The target is an HTH arsR-type domain-containing protein from a Poribacteria bacterium.

Target sequence: MVLFLILCREECCVCELEAITGWEQSRISHQLRLLRLSGLVESRREGKYVIYFVPERIKEDELFRAIYHRAELPSEIVDKIRFVKSLRMRESGETEASRGAMANG

Starting nanobody, numbered sequentially along the chain: QVQLQESGGGLVQPGGSLRLSCAASGSTISTYVVGWYRQVPGKERELVATISPDGETYFADSARGRFTISRGNAKNTVYLQMNNLKPEDTAVYYCWSLLRDDPDSSTWGQGTQVTVSS

Backbone model:
């Protein structure tokens, strides 16, 4: 449940989830496998990373919206998500340069 | 491969201070994100503080204002200075590191016990 709610707010790789939760990667990977098998979470590859996310079709589904509205993350976990994303664990100087070049071009 | 060894734990009275060290070997830790986590038996490991390669820091609410995190790059070490310690700070403290842009680089230390008791 916790990982699903985190992923409803932000897409993450396993390392970001590890930083947020303090869980070992094997536990995270196991729970992500269960969420993927259930169809609640999907993944895509971005370079070296596998990025996990809740698809928009799930977020917009009336049944899952009702469940999502009733489940709230503690504010400290929300702050951890924001901070972990600010660390830019998945970005390199290469990625920043590429994004800047595309914006200029 | 980076390997992490925590030290500096021990028994301390409430109101006291300890400095934890996370000594790294196998790679230069200055380019890693480094975090301190703690675990009370029967509970999940929780984030206490982090420091980025750029020097940005984060502290959990329970640590903010009492703890500081810093790098000793000449000694390839990250420090957690813990002041005004309270009994609820009693836990095993773990160092964690991750090289930015390397998803397989995360590593945990073995842990060091901190006990705050009169």
């Amino acid at each position: 449940m916790v990982l699903f709610l985190i992923l409803c707010r932000e897409e993450c790789c396993v390392c970001e989830l590890e930083a947020i939760t303090g869980w070992e990667q094997s536990r995270i990977s196991h729970q992500l496998r269960l969420l993927r098998l259930s169809g609640l979470v999907e993944s895509r590859r971005e370079g070296k990373y596998v990025i996990y996310f809740v698809p928009e079709r799930i977020k917009e589904d009336e049944l899952f919206r009702a469940i999502y509205h009733r489940a709230e993350l503690p504010s400290e976990i929300v702050d951890k998500i924001r901070f972990v994303k600010s660390l830019r664990m998945r970005e390199s100087g290469e990625t920043e340069a590429s994004r800047g070049a595309m914006a200029n071009g | 491969q980076v390997q992490l060894q925590e030290s500096g734990g021990g028994l301390v009275q409430p109101g006291g201070s300890l400095r934890l060290s996370c000594a790294a070997s196998g790679s230069t830790i200055s380019t890693y994100v480094v975090g301190w986590y703690r675990q009370v038996p029967g509970k999940e490991r929780e984030l206490v503080a982090t420091i980025s390669p750029d020097g940005e820091t984060y502290f959990a609410d329970s640590a903010r204002g009492r703890f500081t995190i810093s790098r000793g790059n000449a000694k390839n070490t990250v420090y957690l200075q813990m002041n005004n310690l309270k009994p609820e700070d009693t836990a095993v403290y773990y160092c964690w590191s991750l090289l930015r842009d390397d998803p397989d680089s995360s590593t945990w230390g073995q842990g060091t016990q901190v006990t705050v008791s009169s």

All structures here are computed, and every change in binding comes from a computational model judging predicted interfaces, not from a measurement.

### Aspartate 101 to glycine

Asp101 sits in CDR3 of the nanobody, and its carboxylate forms a salt bridge with the target's Lys48. What happens to predicted binding if glycine takes its place?

The variant ranks higher than the starting design and becomes the parent for what follows. The substitution removes the salt bridge to Lys48 and the side chain's packing against the target's Ser92. What stays is the work of the binder's own backbone: hydrogen bonds to Lys48, Tyr49 and Met89 of the target. Elsewhere, the binder's Glu44 now packs against the target's Trp23. Losing a salt bridge would normally cost affinity, so the listed contacts do not fully explain the gain; perhaps the loop settles more easily with no side chain to place.

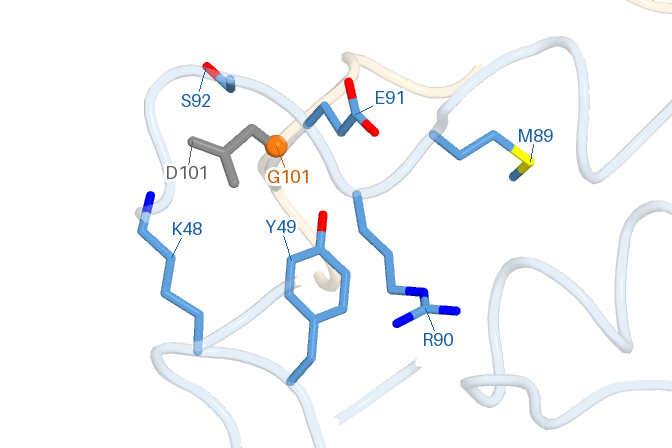
Close-up of aspartate 101 to glycine, with the old side chain in gray, the new residue in orange and target residues including Lys48, Tyr49, Met89 and Ser92 in blue. Dashes in these pictures mark polar contacts in a single prediction; the text follows the consensus of the predictions, so the two can differ.

### Tyrosine 58 to phenylalanine

Tyr58, in CDR2, lies against the target's Phe83. Phenylalanine keeps the aromatic ring and drops only the hydroxyl. Does the hydroxyl matter?

Apparently not: predicted affinity is about the same, and the parent is unchanged. Before and after the substitution, the residue at 58 packs against Phe83, and the parent's hydroxyl makes no listed hydrogen bond to the target. The likely reading is that the ring supplies what this position contributes, one aromatic surface against another.

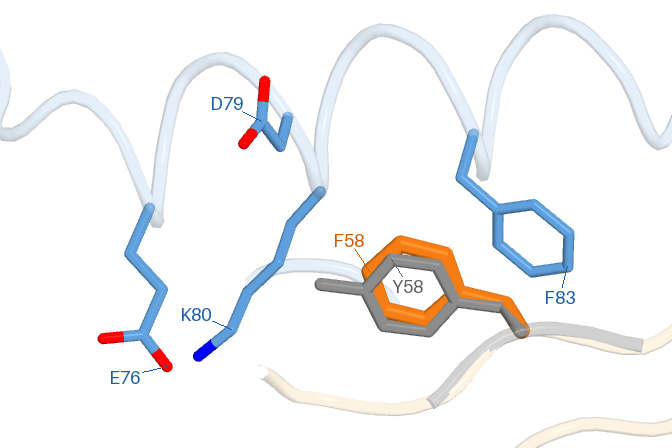
Close-up of tyrosine 58 to phenylalanine, with the target's Glu76, Asp79, Lys80 and Phe83 drawn.

### Serine 106 to alanine

Ser106, near the end of CDR3, hydrogen-bonds through its side chain to the target's Glu18 and Gln25. Alanine is nearly the same size but has no hydroxyl. How much rests on that one group?

A great deal, it seems, because the variant ranks far lower and the parent stays in place. The model no longer finds a placement it trusts, so there are no new contacts to read with confidence. What can be said is that alanine's side chain cannot form hydrogen bonds, and losing those to Glu18 and Gln25 probably contributes to the drop.

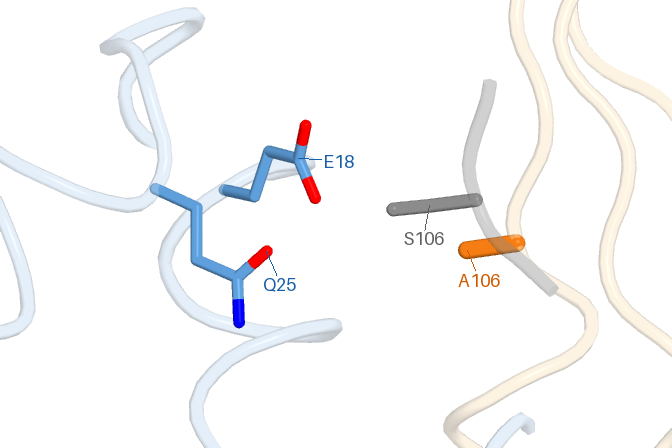
Close-up of serine 106 to alanine, with the target's Glu18 and Gln25 drawn.

### Glycine 101 to glutamate

Position 101 now holds glycine, which meets the target only through its backbone. What would a longer acidic side chain do here?

It makes a poorer predicted binder, so glycine is retained. The backbone hydrogen bonds to the target's Lys48, Tyr49 and Met89 all disappear, and the new carboxylate ends up near the target's Glu91, another negative charge. The binder's Glu44 also loses its packing against Trp23. Repulsion between the two acids may be part of the reason the loop gives up its backbone contacts.

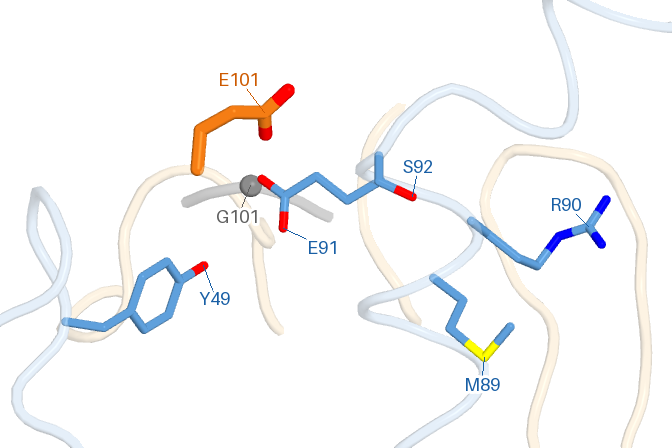
Close-up of glycine 101 to glutamate, with the target's Tyr49, Met89, Arg90, Glu91 and Ser92 drawn.

### Serine 106 to threonine

Threonine has a hydroxyl, as serine does, plus one extra methyl group. If the hydroxyl at 106 is what counts, should threonine serve equally well next to the target's Glu18 and Gln25?

The prediction says no: this variant is expected to bind far more weakly than the parent, which is kept. Again the model reaches no reliable placement, so the fate of the two hydrogen bonds cannot be followed. Since the hydroxyl is still present, the added bulk is the natural suspect, which would suggest that space around this residue is tight.

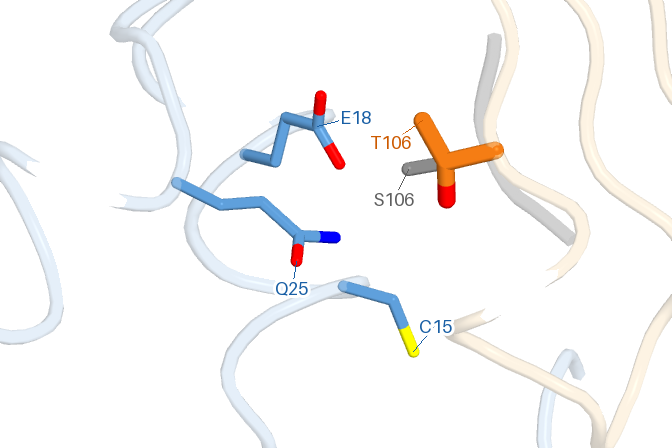
Close-up of serine 106 to threonine, the variant laid onto the earlier design's pose, with the target's Cys15, Glu18 and Gln25 drawn.

### Serine 106 to tyrosine

Tyrosine also carries a hydroxyl, but at the far end of a large aromatic ring. Could it reach the target's Glu18 and Gln25 in its own way from position 106?

Predicted affinity decreases sharply, and the parent carries on with serine. No dependable arrangement emerges for the variant, so no replacement contacts can be claimed. The side chain is far larger than the one it replaces, and the simplest inference is that a ring of this size does not fit where serine makes its small, polar contact.

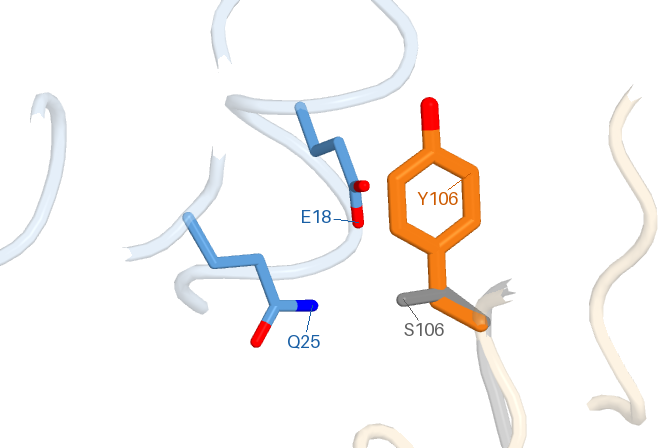
Close-up of serine 106 to tyrosine, the variant laid onto the earlier design's pose, with the target's Glu18 and Gln25 drawn.

### Serine 106 to isoleucine

Isoleucine offers a branched, purely hydrophobic side chain. Can greasy contact stand in for serine's hydrogen bonds to the target's Glu18 and Gln25?

Not according to the model, which places the variant far below the parent; serine 106 remains. Here too the predicted complex is too uncertain for its contacts to be read. Isoleucine is both bulkier than serine and unable to hydrogen-bond through its side chain, a poor match for a charged glutamate and a polar glutamine.

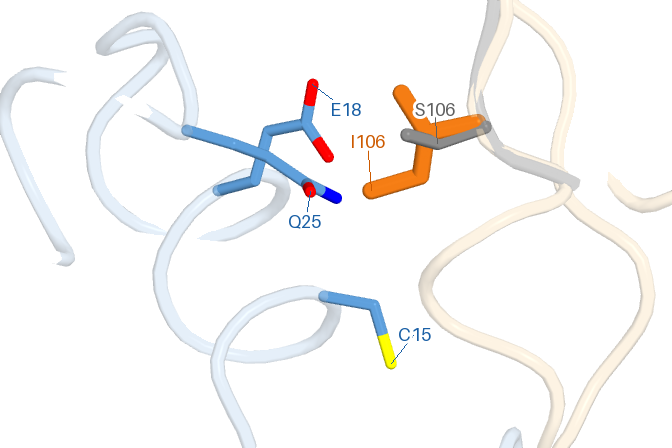
Close-up of serine 106 to isoleucine, the variant laid onto the earlier design's pose, with the target's Cys15, Glu18 and Gln25 drawn.

### Glutamate 56 to arginine

Glu56 belongs to CDR2 and has no lasting contact with the target in the parent. What might a long, positively charged side chain do from the same place?

The variant is predicted to bind more tightly, and it becomes the new parent. Arginine 56 forms side-chain hydrogen bonds to the target's Ser86, both to its backbone and to its side chain. A position that was idle now takes part in the interface. Arginine's length and its several hydrogen-bonding groups plausibly account for the gain.

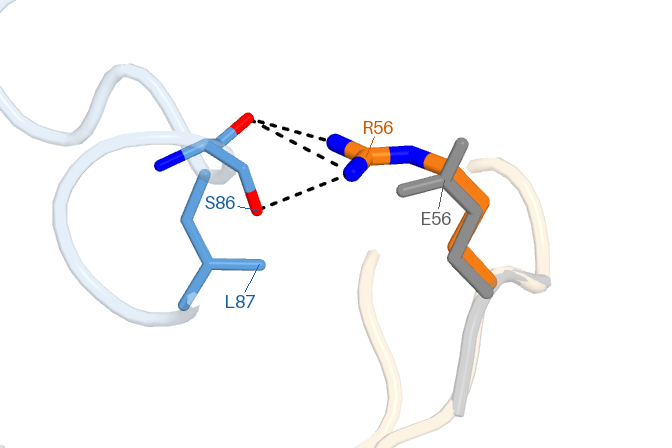
Close-up of glutamate 56 to arginine, with the target's Ser86 and Leu87 drawn.

### Tryptophan 96 to phenylalanine

Trp96, at the start of CDR3, packs against the target's Glu18, Ala19 and Met89, and hydrogen-bonds to Glu18. Would a smaller aromatic ring be enough?

Phenylalanine makes a much poorer predicted binder, so the parent keeps its tryptophan. The new ring still touches Glu18 and Ala19, but its packing against Met89 is gone, as is the hydrogen bond to Glu18. The binder's Val33 picks up some contact with Met89, while Arg45 loses its hydrogen bond to the backbone of the target's Gly22. Phenylalanine is smaller and has no polar group on its ring, which fits the loss of contact.

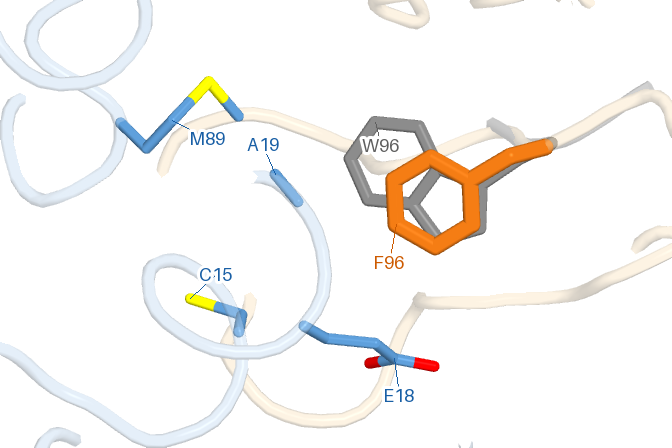
Close-up of tryptophan 96 to phenylalanine, with the target's Cys15, Glu18, Ala19 and Met89 drawn.

### Leucine 98 to tyrosine

Leu98, in the middle of CDR3, makes hydrophobic contact with the target's Cys15 and Met89. Tyrosine is larger and adds a hydroxyl. Does this site have a use for both?

Predicted affinity increases, and the variant is carried forward as the parent. Tyrosine keeps the packing against Cys15 and Met89 and adds side-chain hydrogen bonds to Tyr49 and to the backbone of Met89. Nearby, the binder's Arg100 gains a hydrogen bond to the backbone of Glu91, whereas Ser106 gives up its bond to Gln25 and keeps the one to Glu18. The likely advantage is a side chain that is hydrophobic and polar at once.

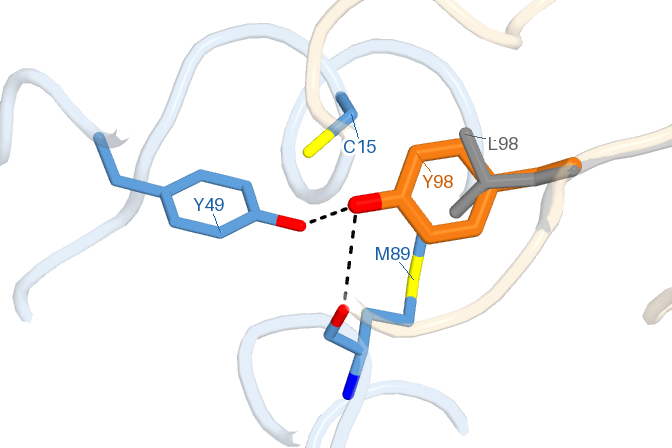
Close-up of leucine 98 to tyrosine, with the target's Cys15, Tyr49 and Met89 drawn.

### Tyrosine 98 to asparagine

Asparagine can hydrogen-bond too, but it is small and has no ring. With tyrosine now at position 98, is polarity alone enough to hold the site?

This variant ranks far lower, leaving the parent as it was. Asparagine keeps a hydrogen bond to the backbone of Met89 and some packing against that residue, and it gains a hydrogen bond to the target's Ser92. It loses Cys15 and Tyr49. The whole binder also shifts: Arg45 no longer packs against Gly22, and Asp61 loses its backbone hydrogen bond to Glu76. The missing aromatic bulk is a reasonable explanation for the looser hold.

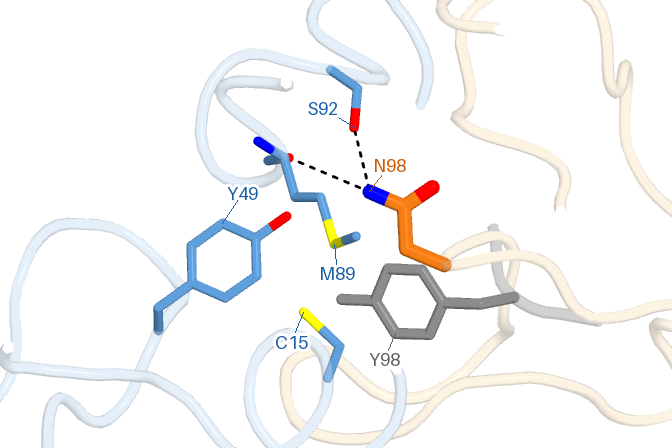
Close-up of tyrosine 98 to asparagine, with the target's Cys15, Tyr49, Met89 and Ser92 drawn.

### Threonine 31 to aspartate

Thr31 is in CDR1 and makes no lasting contact with the target. Does giving it a negative charge change anything?

Hardly: the variant ranks level with the parent, which is therefore retained. Aspartate 31 finds no lasting partner on the target either. The one listed difference is that the binder's Arg45 no longer packs against Gly22, with no clear effect on the ranking. A residue this far from the interface probably has little influence on it.

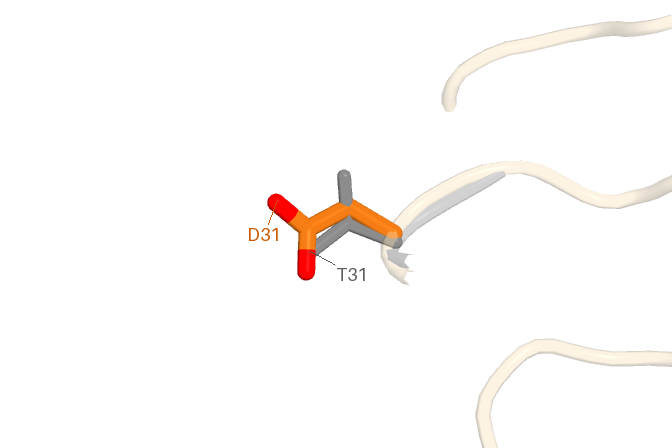
Close-up of threonine 31 to aspartate, where no target residue is near enough to be drawn.

### Arginine 100 to asparagine

Arg100, in CDR3, uses its side chain to hydrogen-bond to the backbone of the target's Leu87, Arg88 and Glu91, and it also packs against Glu91. Can the shorter, uncharged asparagine take over any of this?

The variant is predicted to bind far more weakly, and arginine stays in the parent. Asparagine 100 keeps none of these contacts. Two others vanish as well: Arg45's hydrogen bond to the backbone of Gly22 and Asp61's backbone hydrogen bond to Glu76. Asparagine is polar but much shorter than arginine, so insufficient reach is the likely fault.

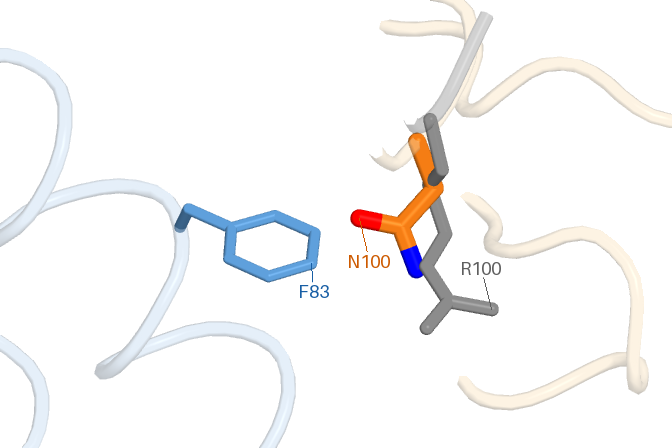
Close-up of arginine 100 to asparagine, the old binder laid onto the new pose, with the target's Phe83 drawn.

### Tryptophan 96 to asparagine

In the current parent, Trp96 packs against the target's Glu18, Ala19 and Met89. What if the aromatic ring is replaced by a small polar group?

The result is a far poorer predicted binder, and the parent is unchanged. The model cannot settle the variant against the target with any confidence, so its contacts are left unread. Asparagine has neither the size nor the hydrophobic surface to replace tryptophan's packing, which probably explains much of the loss.

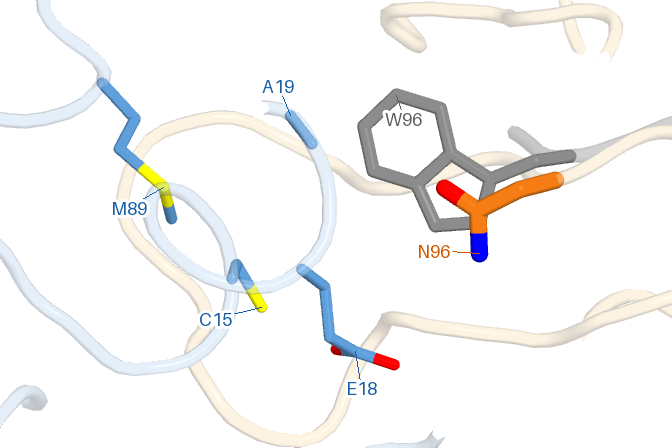
Close-up of tryptophan 96 to asparagine, with the target's Cys15, Glu18, Ala19 and Met89 drawn.

### Tryptophan 96 to tyrosine

Tyrosine is aromatic, fairly large and able to hydrogen-bond. Is it close enough to tryptophan to fill position 96?

By this prediction it is not: the variant falls far below the parent, and tryptophan is kept. The modelled complex is once more too unsure to show which contacts with Glu18, Ala19 or Met89 survive. Since tyrosine preserves aromaticity and some polarity, the difference may lie in the greater size of tryptophan's double ring.

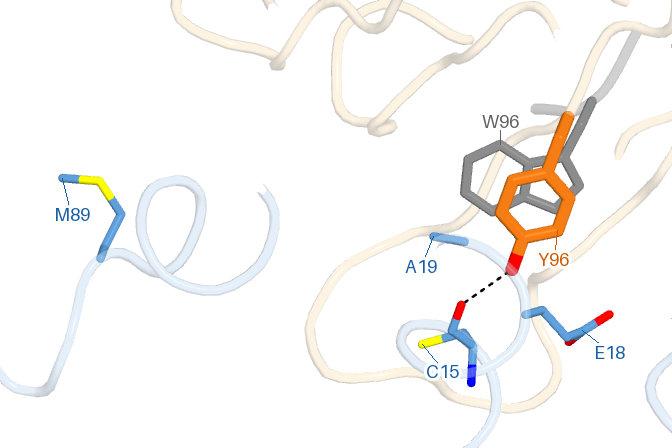
Close-up of tryptophan 96 to tyrosine, with the target's Cys15, Glu18, Ala19 and Met89 drawn.

### Arginine 100 to glutamate

Glutamate reverses the charge at position 100, where arginine holds the backbone of the target's Leu87, Arg88 and Glu91. How does the site respond to an acid?

Predicted affinity drops steeply, and the parent goes on with arginine 100. No trustworthy placement of the variant is available, so the details stay open. Glutamate is shorter than arginine, and its negative charge would be expected to sit badly close to Glu91.

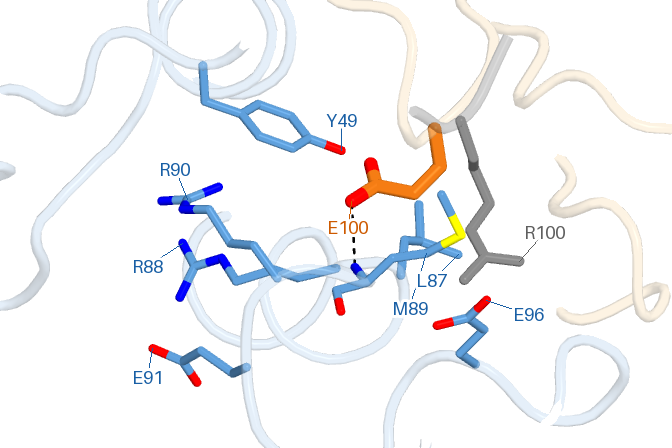
Close-up of arginine 100 to glutamate, with target residues including Leu87, Arg88, Arg90 and Glu91 drawn.

### Serine 106 to lysine

Ser106 hydrogen-bonds to the target's Glu18, which is negatively charged. Would a positively charged lysine make a stronger partner for it?

Despite the appealing logic, the variant ranks far lower, and the parent keeps serine. Lysine does form a salt bridge with Glu18, packs against it and hydrogen-bonds to Gln25. The binder's Glu44 and Arg100 also gain packing, against Arg27 and Arg88. In exchange, Arg45 loses its hydrogen bond to the backbone of Gly22, and Trp108 no longer packs against Glu18. Perhaps the long side chain disturbs its neighbors, but the contacts alone do not account for so large a fall.

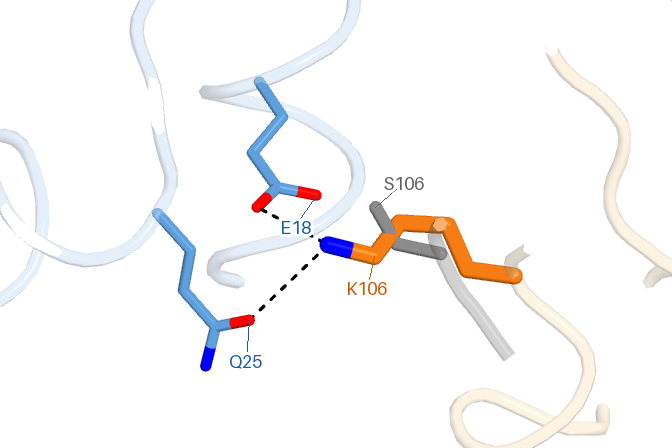
Close-up of serine 106 to lysine, with the target's Glu18 and Gln25 drawn.

### The best design

The best predicted binder is the parent that carries aspartate 101 to glycine, glutamate 56 to arginine and leucine 98 to tyrosine. It ranks far higher than the starting nanobody.

Best predicted design: QVQLQESGGGLVQPGGSLRLSCAASGSTISTYVVGWYRQVPGKERELVATISPDGRTYFADSARGRFTISRGNAKNTVYLQMNNLKPEDTAVYYCWSYLRGDPDSSTWGQGTQVTVSS

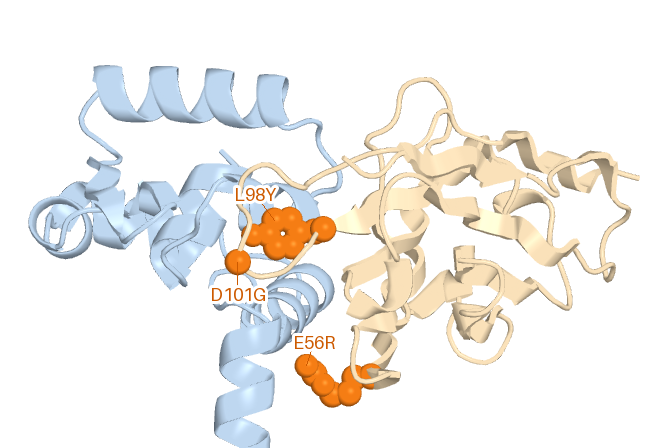
The whole final complex, with the target in pale blue, the binder in pale orange and the side chains that differ from the start shown as orange spheres.

### What this target wants from a binder

The predictions favor a CDR3 that carries most of the interface, with little freedom at several positions. Position 96 calls for tryptophan, set against Glu18, Ala19 and Met89; phenylalanine, tyrosine and asparagine all rank far lower, so being aromatic is not enough. Position 106 calls for serine, small and bearing a hydroxyl, beside Glu18. Alanine, threonine, tyrosine, isoleucine and lysine all fail there by a wide margin, even though lysine gains a salt bridge.

Position 100 favors a long, positively charged arginine that reaches the backbone of Leu87, Arg88 and Glu91; neither asparagine nor glutamate replaces it. At 98, tyrosine is preferred to leucine, and far preferred to asparagine, because it appears to combine packing against Cys15 and Met89 with hydrogen bonds. Position 101 does best with glycine, whose backbone meets the target; both acids tried there rank lower, though why aspartate does so is less clear.

In CDR2, arginine at 56 adds hydrogen bonds to Ser86, while position 58 accepts either tyrosine or phenylalanine against Phe83. Position 31, away from the target, tolerates aspartate without visible gain. Framework residues such as Tyr37, Glu44, Arg45 and Trp108 also touch the target, but no substitution tests them directly.

What to avoid, then, is bulk at 106, a smaller side chain at 96, a short or acidic one at 100, and an acid at 101 close to Glu91. A new charge pair is no guarantee of a better predicted binder if neighboring contacts are lost along the way.